A binder at this site has to deal with a chemically mixed surface, where helices, strands and loops place small hydrophobic side chains beside charged ones and exposed backbone. Covering the greasy parts is favorable, but any polar group buried along the way needs a partner to replace the water it loses. The target is a winged helix-turn-helix transcriptional regulator from Alphaproteobacteria, possibly just one domain of it, and the binder is a nanobody. All structures and binding outcomes here come from computation, and none has been measured.

Target sequence: MTALYDEALAPIGVTVAQFSLLRHVQRMAPVSLSDLATSMGLDRSTVGRNTKLLERTKLLATIPGEDLRESTVVLTKRGARALAEGAPLWEQAQARIGAVLGEDGKRSLKRLMTAV

Starting nanobody: QVQLVESGGGLVQAGGSLRLSCAVSGRTSSILYGGWFRQAPGKEREFVATINLRLGSTLYADSVKGRFTISRDTAKNMVFLQMNSLKIEDTALYYCAVGGFWVDDDDYTVVGFDYWGQGTQVTVSS

Predicted complex (target, then binder):
């Protein structure tokens, strides 16, 4: 399932996991890696690795936090654009999967996606 | 469409205080952040403060830390800037901004919001 979403997001150069990270940053910035990982239900090393990949392509930035104990993550202009461009690609993938699976299949897929 | 109206500017003596208000109206469902910028004559617009409207987390420019406090009233769609211990160099046109929030791709200064107000003048005299 993730391979289908990753293929759909290929034009903007991110995996579905990376797109999800961008969306969390959009809602939570300025945000520490620790708080981001907690909110996403992921370990800090996974969030840290994906953040580093997205910084390398300039979709996220790490800046000093208010108390300087931990750096915080924010979107760049490119990251905000990637989110805007990625939304219709995601919706197209959802519609394509829905057309193949029908309503019962979409419900089953949602259960599998949320069970992970 | 989103509309912003700033108020609370004026003339104040150095060491004094002022409270700026920003009323936000229109289609506000996608507004995640509020912020303030300022522009003095002959200078570029600079970041002052931002607040995550849902979470309350804030970020301040170094020049205003400890003196300025950004706050919000989400029920009334308002953003505020409390300015204490004002200095002559705080004199500027102050802009409210709302929407999404982002930094510049290269120097990571806070530069981006979707919607901007017209500004309210703050003048600090000796």

Numbering runs sequentially along each chain, without an antibody scheme. At the start, the binder's CDR1 and CDR2 loops meet the end of a target helix and the following loop, Gln26 to Ala29. CDR3 lies along target Val74 to Arg78. Each candidate is made from the best design so far, the incumbent, and compared with it.

The first candidate combines Tyr33His in CDR1 with Tyr108Phe in CDR3. Tyr33 hydrogen bonds to the backbone of target Gln26 and Ala29 and rests against Ala29, while Tyr108 lies on target Ala61 and Ile63. Predicted affinity increases, and both changes are kept. His33 retains the bond to Ala29, and Phe108 covers the same residues as before. In CDR2, Asn52 gains a bond to the backbone of target Met28, and Ser57 and Leu59 pick up target Pro30. The smaller histidine may let CDR2 settle closer, though this candidate alone cannot separate the two changes.

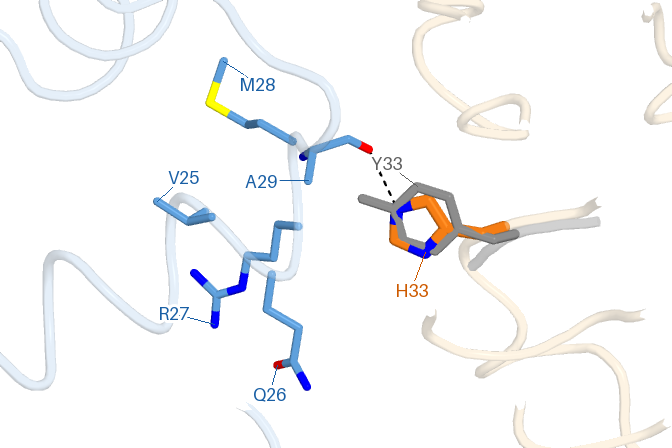
Tyr33His beside target Val25 to Ala29, with the old side chain in gray, the new one in orange and target residues in blue. Each close-up shows one of several predicted models, with close polar atoms joined by dashes; the description keeps to bonds found in a majority of the models.

Phe101Val changes a CDR3 ring that sits against target Ala29, Pro30 and Val74. It is predicted to destabilize the complex greatly. Valine only grazes target Leu75, and is probably too short to bridge the loop and strand as the ring does.

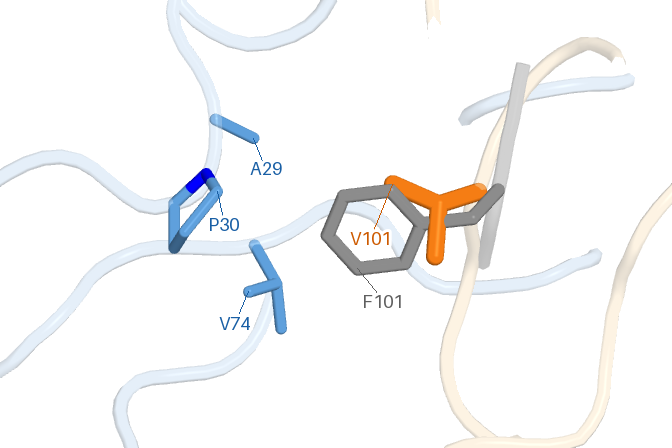
Phe101Val with target Ala29, Pro30 and Val74.

Phe101Gln offers the same hydrophobic patch a flexible amide in place of the ring. Predicted affinity decreases sharply, so Phe101 stays. Glutamine makes only glancing contact with target Ala29, Pro30 and Leu75. Taken with valine, this suggests that neither reach nor hydrophobicity is enough alone, and that a broad nonpolar face matters.

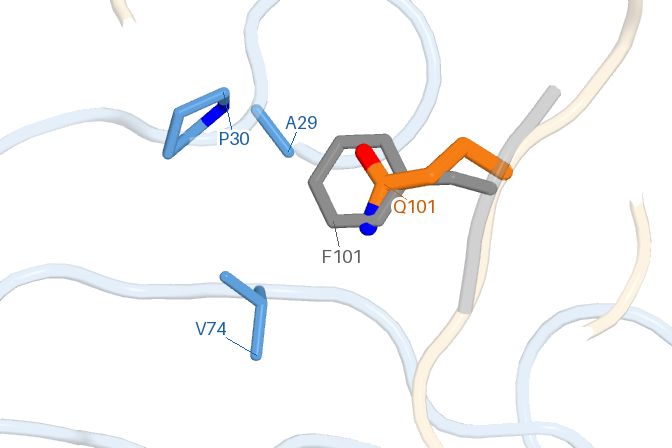
Phe101Gln with target Ala29, Pro30 and Val74.

Next door in CDR3, Gly100Pro replaces a residue with no lasting target contact. The change is predicted to stabilize the complex and joins the incumbent. Proline makes no steady contact either, but binder Trp102 gains packing against target Leu75, and Asp105 against target Arg78. Binder Leu32 and Phe108 lose touch with target Gln26 and Ile63, respectively. Proline restricts the backbone far more than glycine, so it may reduce the cost of ordering the loop.

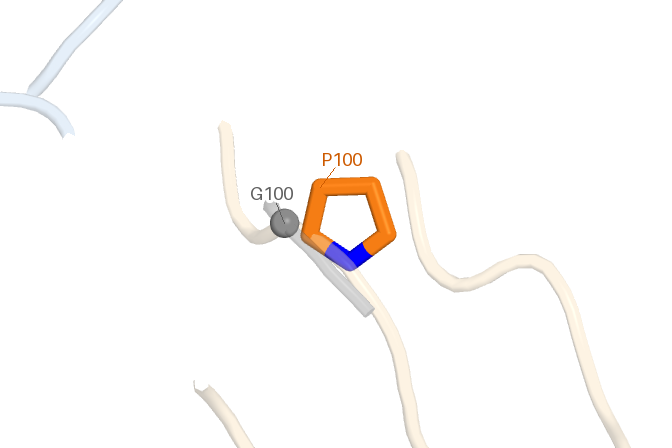
Gly100Pro, with no target residue near enough to draw.

His33Met and Leu59Ile come together. His33 bonds to the backbone of target Ala29, and Leu59 in CDR2 touches target Pro30 and Ile63. There is a large decrease in predicted affinity. No reliable binding arrangement emerges, so there are no new contacts to read. Methionine lacks histidine's hydrogen bond donor, and isoleucine branches closer to the backbone than leucine, so either could be responsible.

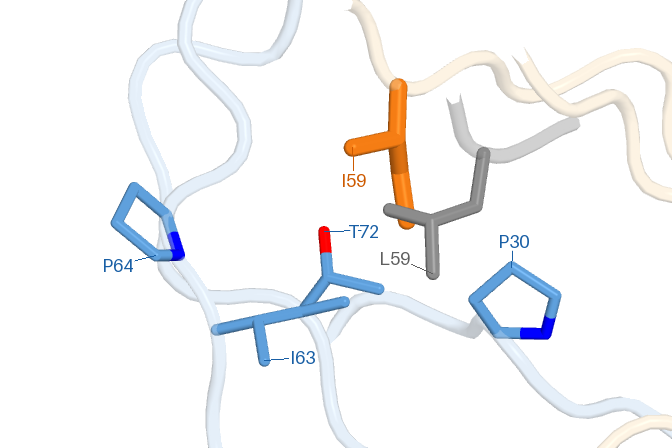
Leu59Ile near target Pro30, Ile63, Pro64 and Thr72.

Ser57Ile alters a CDR2 serine that both touches target Pro30 and hydrogen bonds to its backbone. This is predicted to destabilize the complex strongly. Isoleucine still touches Pro30, but the bond is gone and binder Leu59 loses its hold on that proline. New contacts from binder Leu32 and Pro100 to target Gln26 do not compensate. A small hydroxyl apparently suits this exposed backbone better than hydrocarbon bulk.

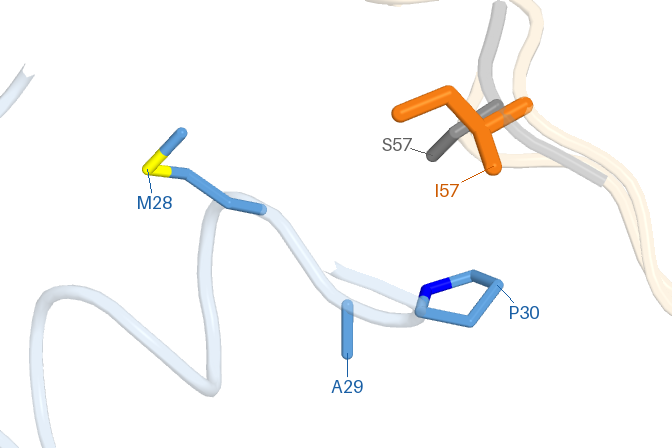
Ser57Ile beside target Met28, Ala29 and Pro30.

Another candidate pairs Leu59Asn with Asp106Phe. Leu59 covers target Pro30 and Ile63, while Asp106 in CDR3 forms a salt bridge with target Lys58. Predicted affinity decreases steeply, and the nanobody cannot be placed with confidence. Making a hydrophobic contact polar and removing a charge pair are both plausible costs, but their shares are unknown.

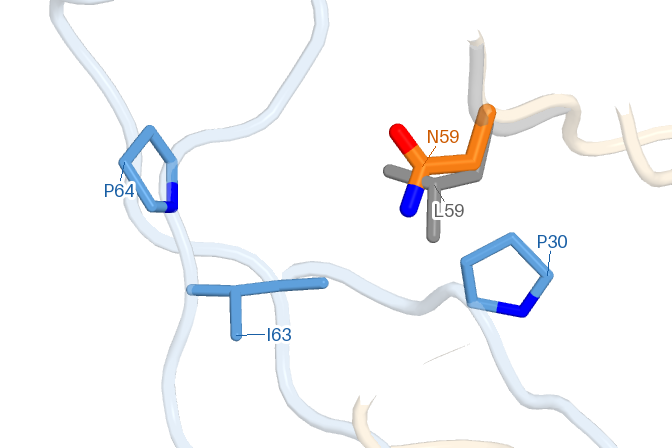
Leu59Asn, overlaid on the incumbent's pose, with target Pro30, Ile63 and Pro64.

Val103Ser changes a CDR3 residue whose side chain rests on target Val74 and Thr76 and whose backbone pairs with that of target Leu75 and Lys77. The swap is predicted to destabilize the complex severely, leaving its geometry uncertain. Serine could in principle make the same backbone bonds, so the loss may reflect its smaller packing surface or weaker preference for an extended backbone.

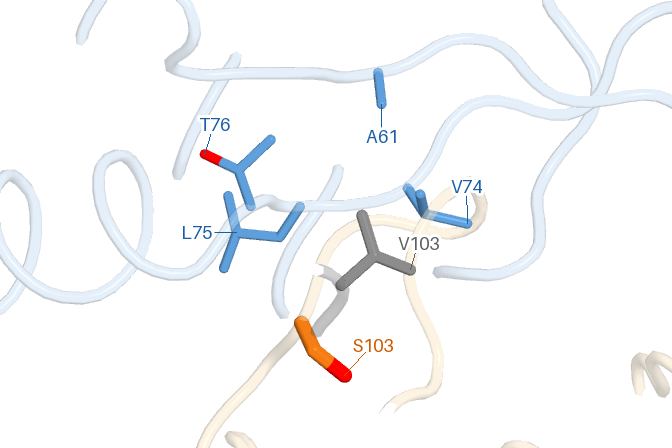
Val103Ser, overlaid on the incumbent's pose, with target Ala61 and Val74 to Thr76.

Arg54Gln removes a charge from a CDR2 position that has no persistent target partner. Predicted affinity is essentially unchanged, and the incumbent keeps arginine. Glutamine finds no partner either, which fits a side chain that contributes little to the interface.

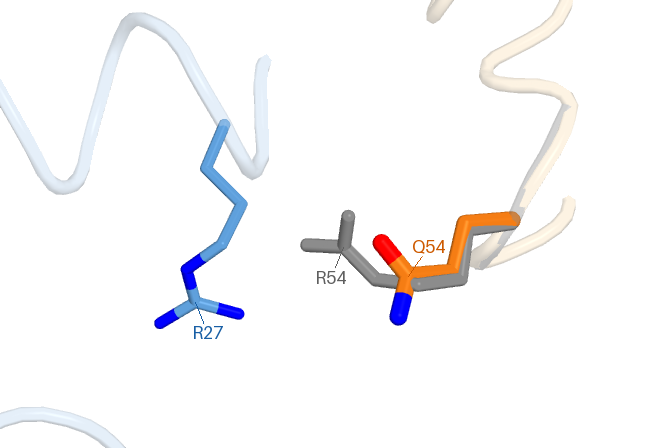
Arg54Gln with target Arg27.

Phe108Tyr restores the original hydroxyl to a ring that now touches only target Ala61. Predicted affinity holds about level, and Phe108 remains. Tyrosine makes the same contact, so the hydroxyl seems unimportant. That points to Tyr33His as the likelier source of the first gain, although the background now includes Pro100.

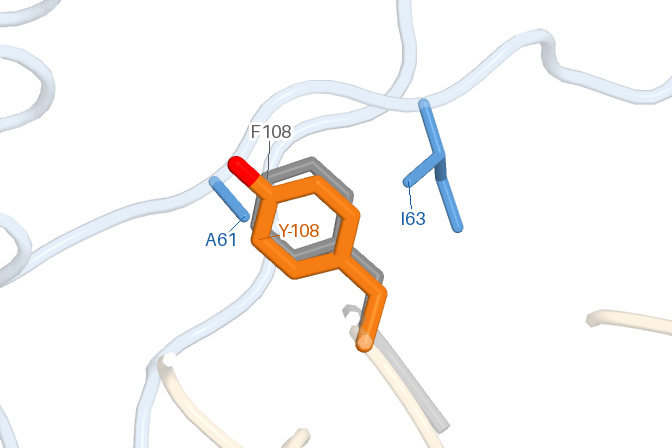
Phe108Tyr with target Ala61 and Ile63.

Leu59Asp puts a carboxylate where leucine meets target Pro30 and Ile63. Predicted affinity decreases by a wide margin, and the model settles on no trustworthy pose. A charge is probably costly to strip of water against these nonpolar residues. This single change shows that position 59 is sensitive, without proving that it caused the earlier paired losses.

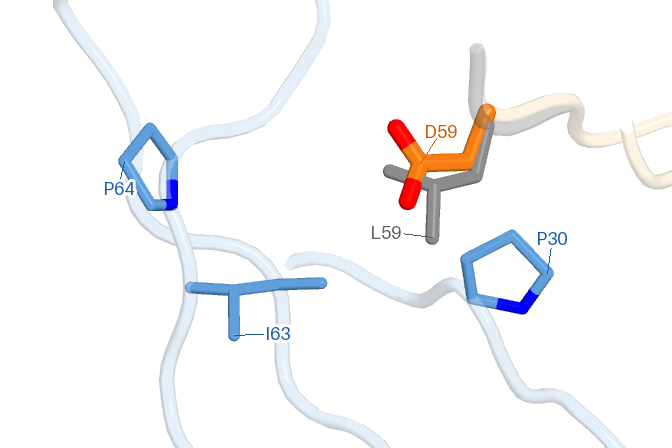
Leu59Asp, overlaid on the incumbent's pose, with target Pro30, Ile63 and Pro64.

Val103Tyr enlarges the valine that lies on target Val74 and Thr76 and pairs with the Leu75 and Lys77 backbone. Predicted affinity barely moves, so valine stays. Tyrosine reaches target Ala61, Ile63 and Val74 and keeps the backbone bond to Leu75, but not to Lys77. Binder Asp105 loses its packing and backbone bond with target Arg78, and the salt bridge from Asp106 to target Lys58 disappears. Added packing, which serine could not offer, may offset these losses.

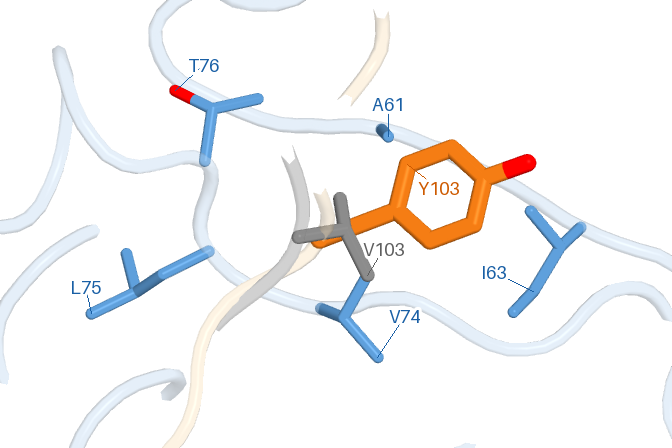
Val103Tyr among target Ala61, Ile63 and Val74 to Thr76.

Asp104Leu exchanges a CDR3 acid with no stable target contact for a hydrophobic residue. Predicted affinity increases, and this candidate becomes the incumbent. The pose shifts so that Leu104 lies on target Val74 and takes over the backbone pairing with Leu75 and Lys77 from binder Val103. In CDR1, His33 adds bonds to the backbone of target Gln26 and Arg27, and Leu32 meets Arg27. Meanwhile Phe101 leaves target Ala29 and Val74, and Trp102 leaves target Leu75. A nonpolar residue at 104 seems to let CDR3 slide into a new register along the strand.

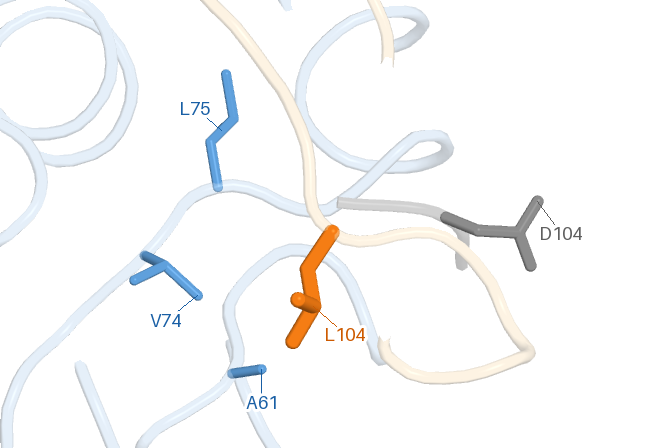
Asp104Leu, with the earlier binder overlaid on the new pose, near target Ala61, Val74 and Leu75.

Phe101Trp expands a ring that now rests on target Gln26. Predicted affinity stays about the same, and the change is not kept. Tryptophan holds Gln26 and also reaches target Ala80. A larger aromatic evidently fits, but the extra contact brings no clear benefit.

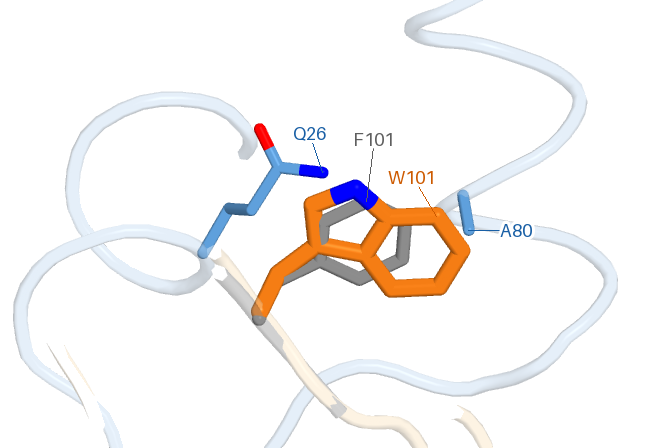
Phe101Trp with target Gln26 and Ala80.

Asn52Val arrives with Asp105Tyr. Asn52 in CDR2 hydrogen bonds to the backbone of target Arg27, Met28 and Ala29, whereas Asp105 in CDR3 now just brushes target Lys77. The pair is predicted to destabilize the complex heavily, and no dependable pose results. Valine's side chain cannot make the amide's bonds, which makes it the likelier cause, but a contribution from tyrosine cannot be excluded.

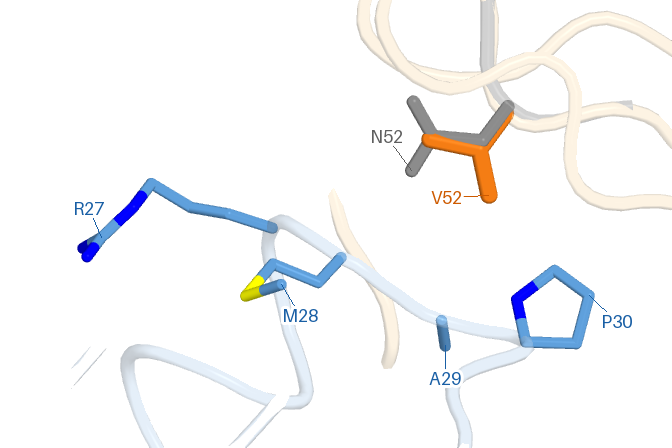
Asn52Val, overlaid on the incumbent's pose, with target Arg27 to Pro30.

Val103Thr swaps a methyl for a hydroxyl on a residue that now contacts target Leu75, Thr76 and Lys77. There is no appreciable change in predicted affinity, and the incumbent stands. Threonine touches the same residues, probably because it preserves valine's branched shape.

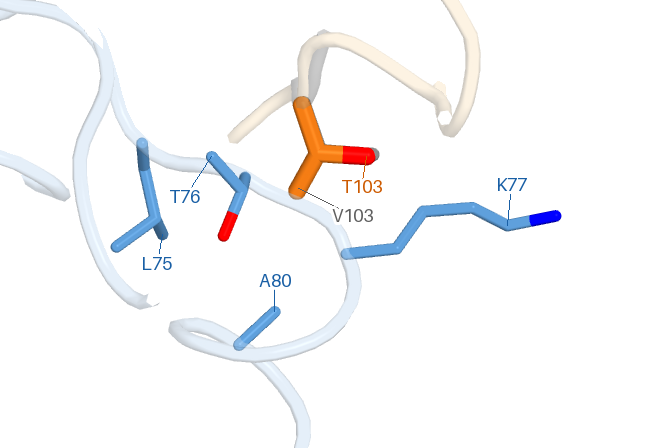
Val103Thr with target Leu75, Thr76, Lys77 and Ala80.

Leu32Tyr in CDR1 is combined with Asp105Glu. Leu32 leans on target Arg27, and Asp105 has only its faint contact with target Lys77. Predicted affinity decreases greatly. Tyr32 keeps Arg27, while in a shifted pose Glu105 touches target Lys58, Thr76 and Arg78, forming a salt bridge with Arg78 and a bond to its backbone. Binder Phe101 and Trp102 also gain packing. However, His33 loses its bonds to target Gln26 and Arg27, and Leu59 comes off target Pro30. Those losses may outweigh the attractive-looking CDR3 gains, though neither change can be singled out.

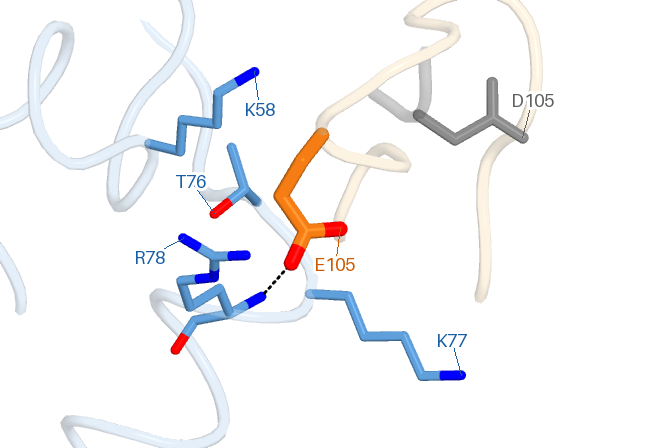
Asp105Glu, with the earlier binder overlaid on the new pose, near target Lys58 and Thr76 to Arg78.

Leu104Val shortens the residue that covers target Val74 and pairs with the backbone of Leu75 and Lys77. Predicted affinity is much the same, so leucine is retained. Valine preserves those interactions and adds target Thr76, while binder Asp105 settles against target Lys77. Either aliphatic side chain appears able to support this register.

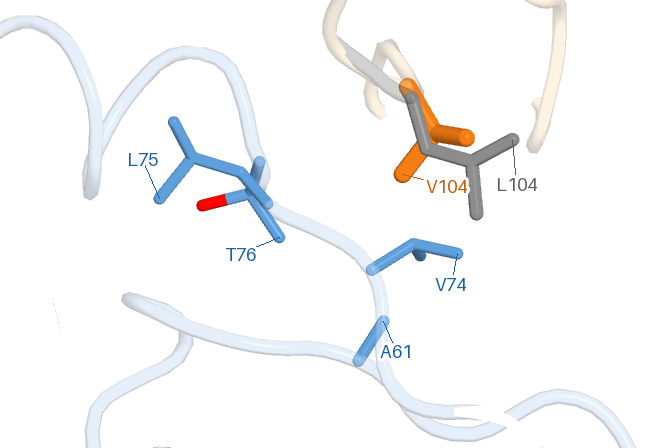
Leu104Val with target Ala61 and Val74 to Thr76.

The best design overall carries Tyr33His, Gly100Pro, Asp104Leu and Tyr108Phe, and its predicted affinity is far higher than that of the starting nanobody.

Final sequence: QVQLVESGGGLVQAGGSLRLSCAVSGRTSSILHGGWFRQAPGKEREFVATINLRLGSTLYADSVKGRFTISRDTAKNMVFLQMNSLKIEDTALYYCAVGPFWVLDDDFTVVGFDYWGQGTQVTVSS

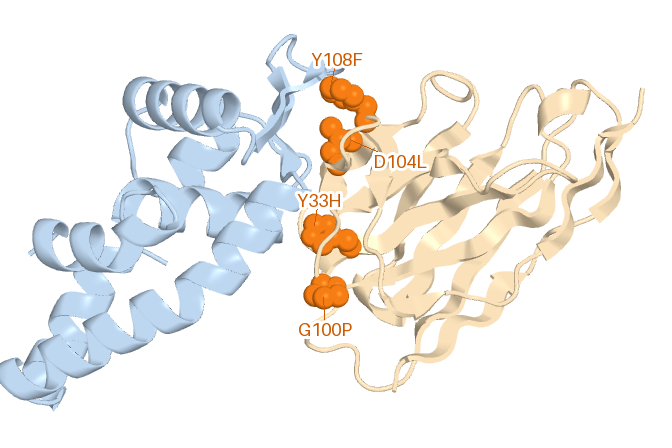
The final complex, with the target in pale blue, the binder in pale orange and side chains that differ from the start as orange spheres.

The predictions favor a binder that meets the backbone of target Gln26 to Pro30 with compact hydrogen bonding side chains, here His33, Asn52 and Ser57, and covers target Pro30 and Ile63 with Leu59. In CDR3 they favor proline at 100, an aromatic at 101, a side chain with more packing surface than serine at 103, and leucine or valine at 104, whose backbone pairs with target Leu75 and Lys77. Binder Trp102, never varied, ends up covering target Ala29, Pro30 and Val74. Binder positions 54 and 108 tolerate the modest changes tried.

The predictions argue against hydrophobic replacements for the side chains that bond to target backbone, against an acid at 59, and against shrinking the CDR3 residues at 101 and 103. They also suggest that extra contacts around target Arg78, even a salt bridge, are a poor trade if CDR1 and CDR2 lose part of their hold on Gln26 to Pro30.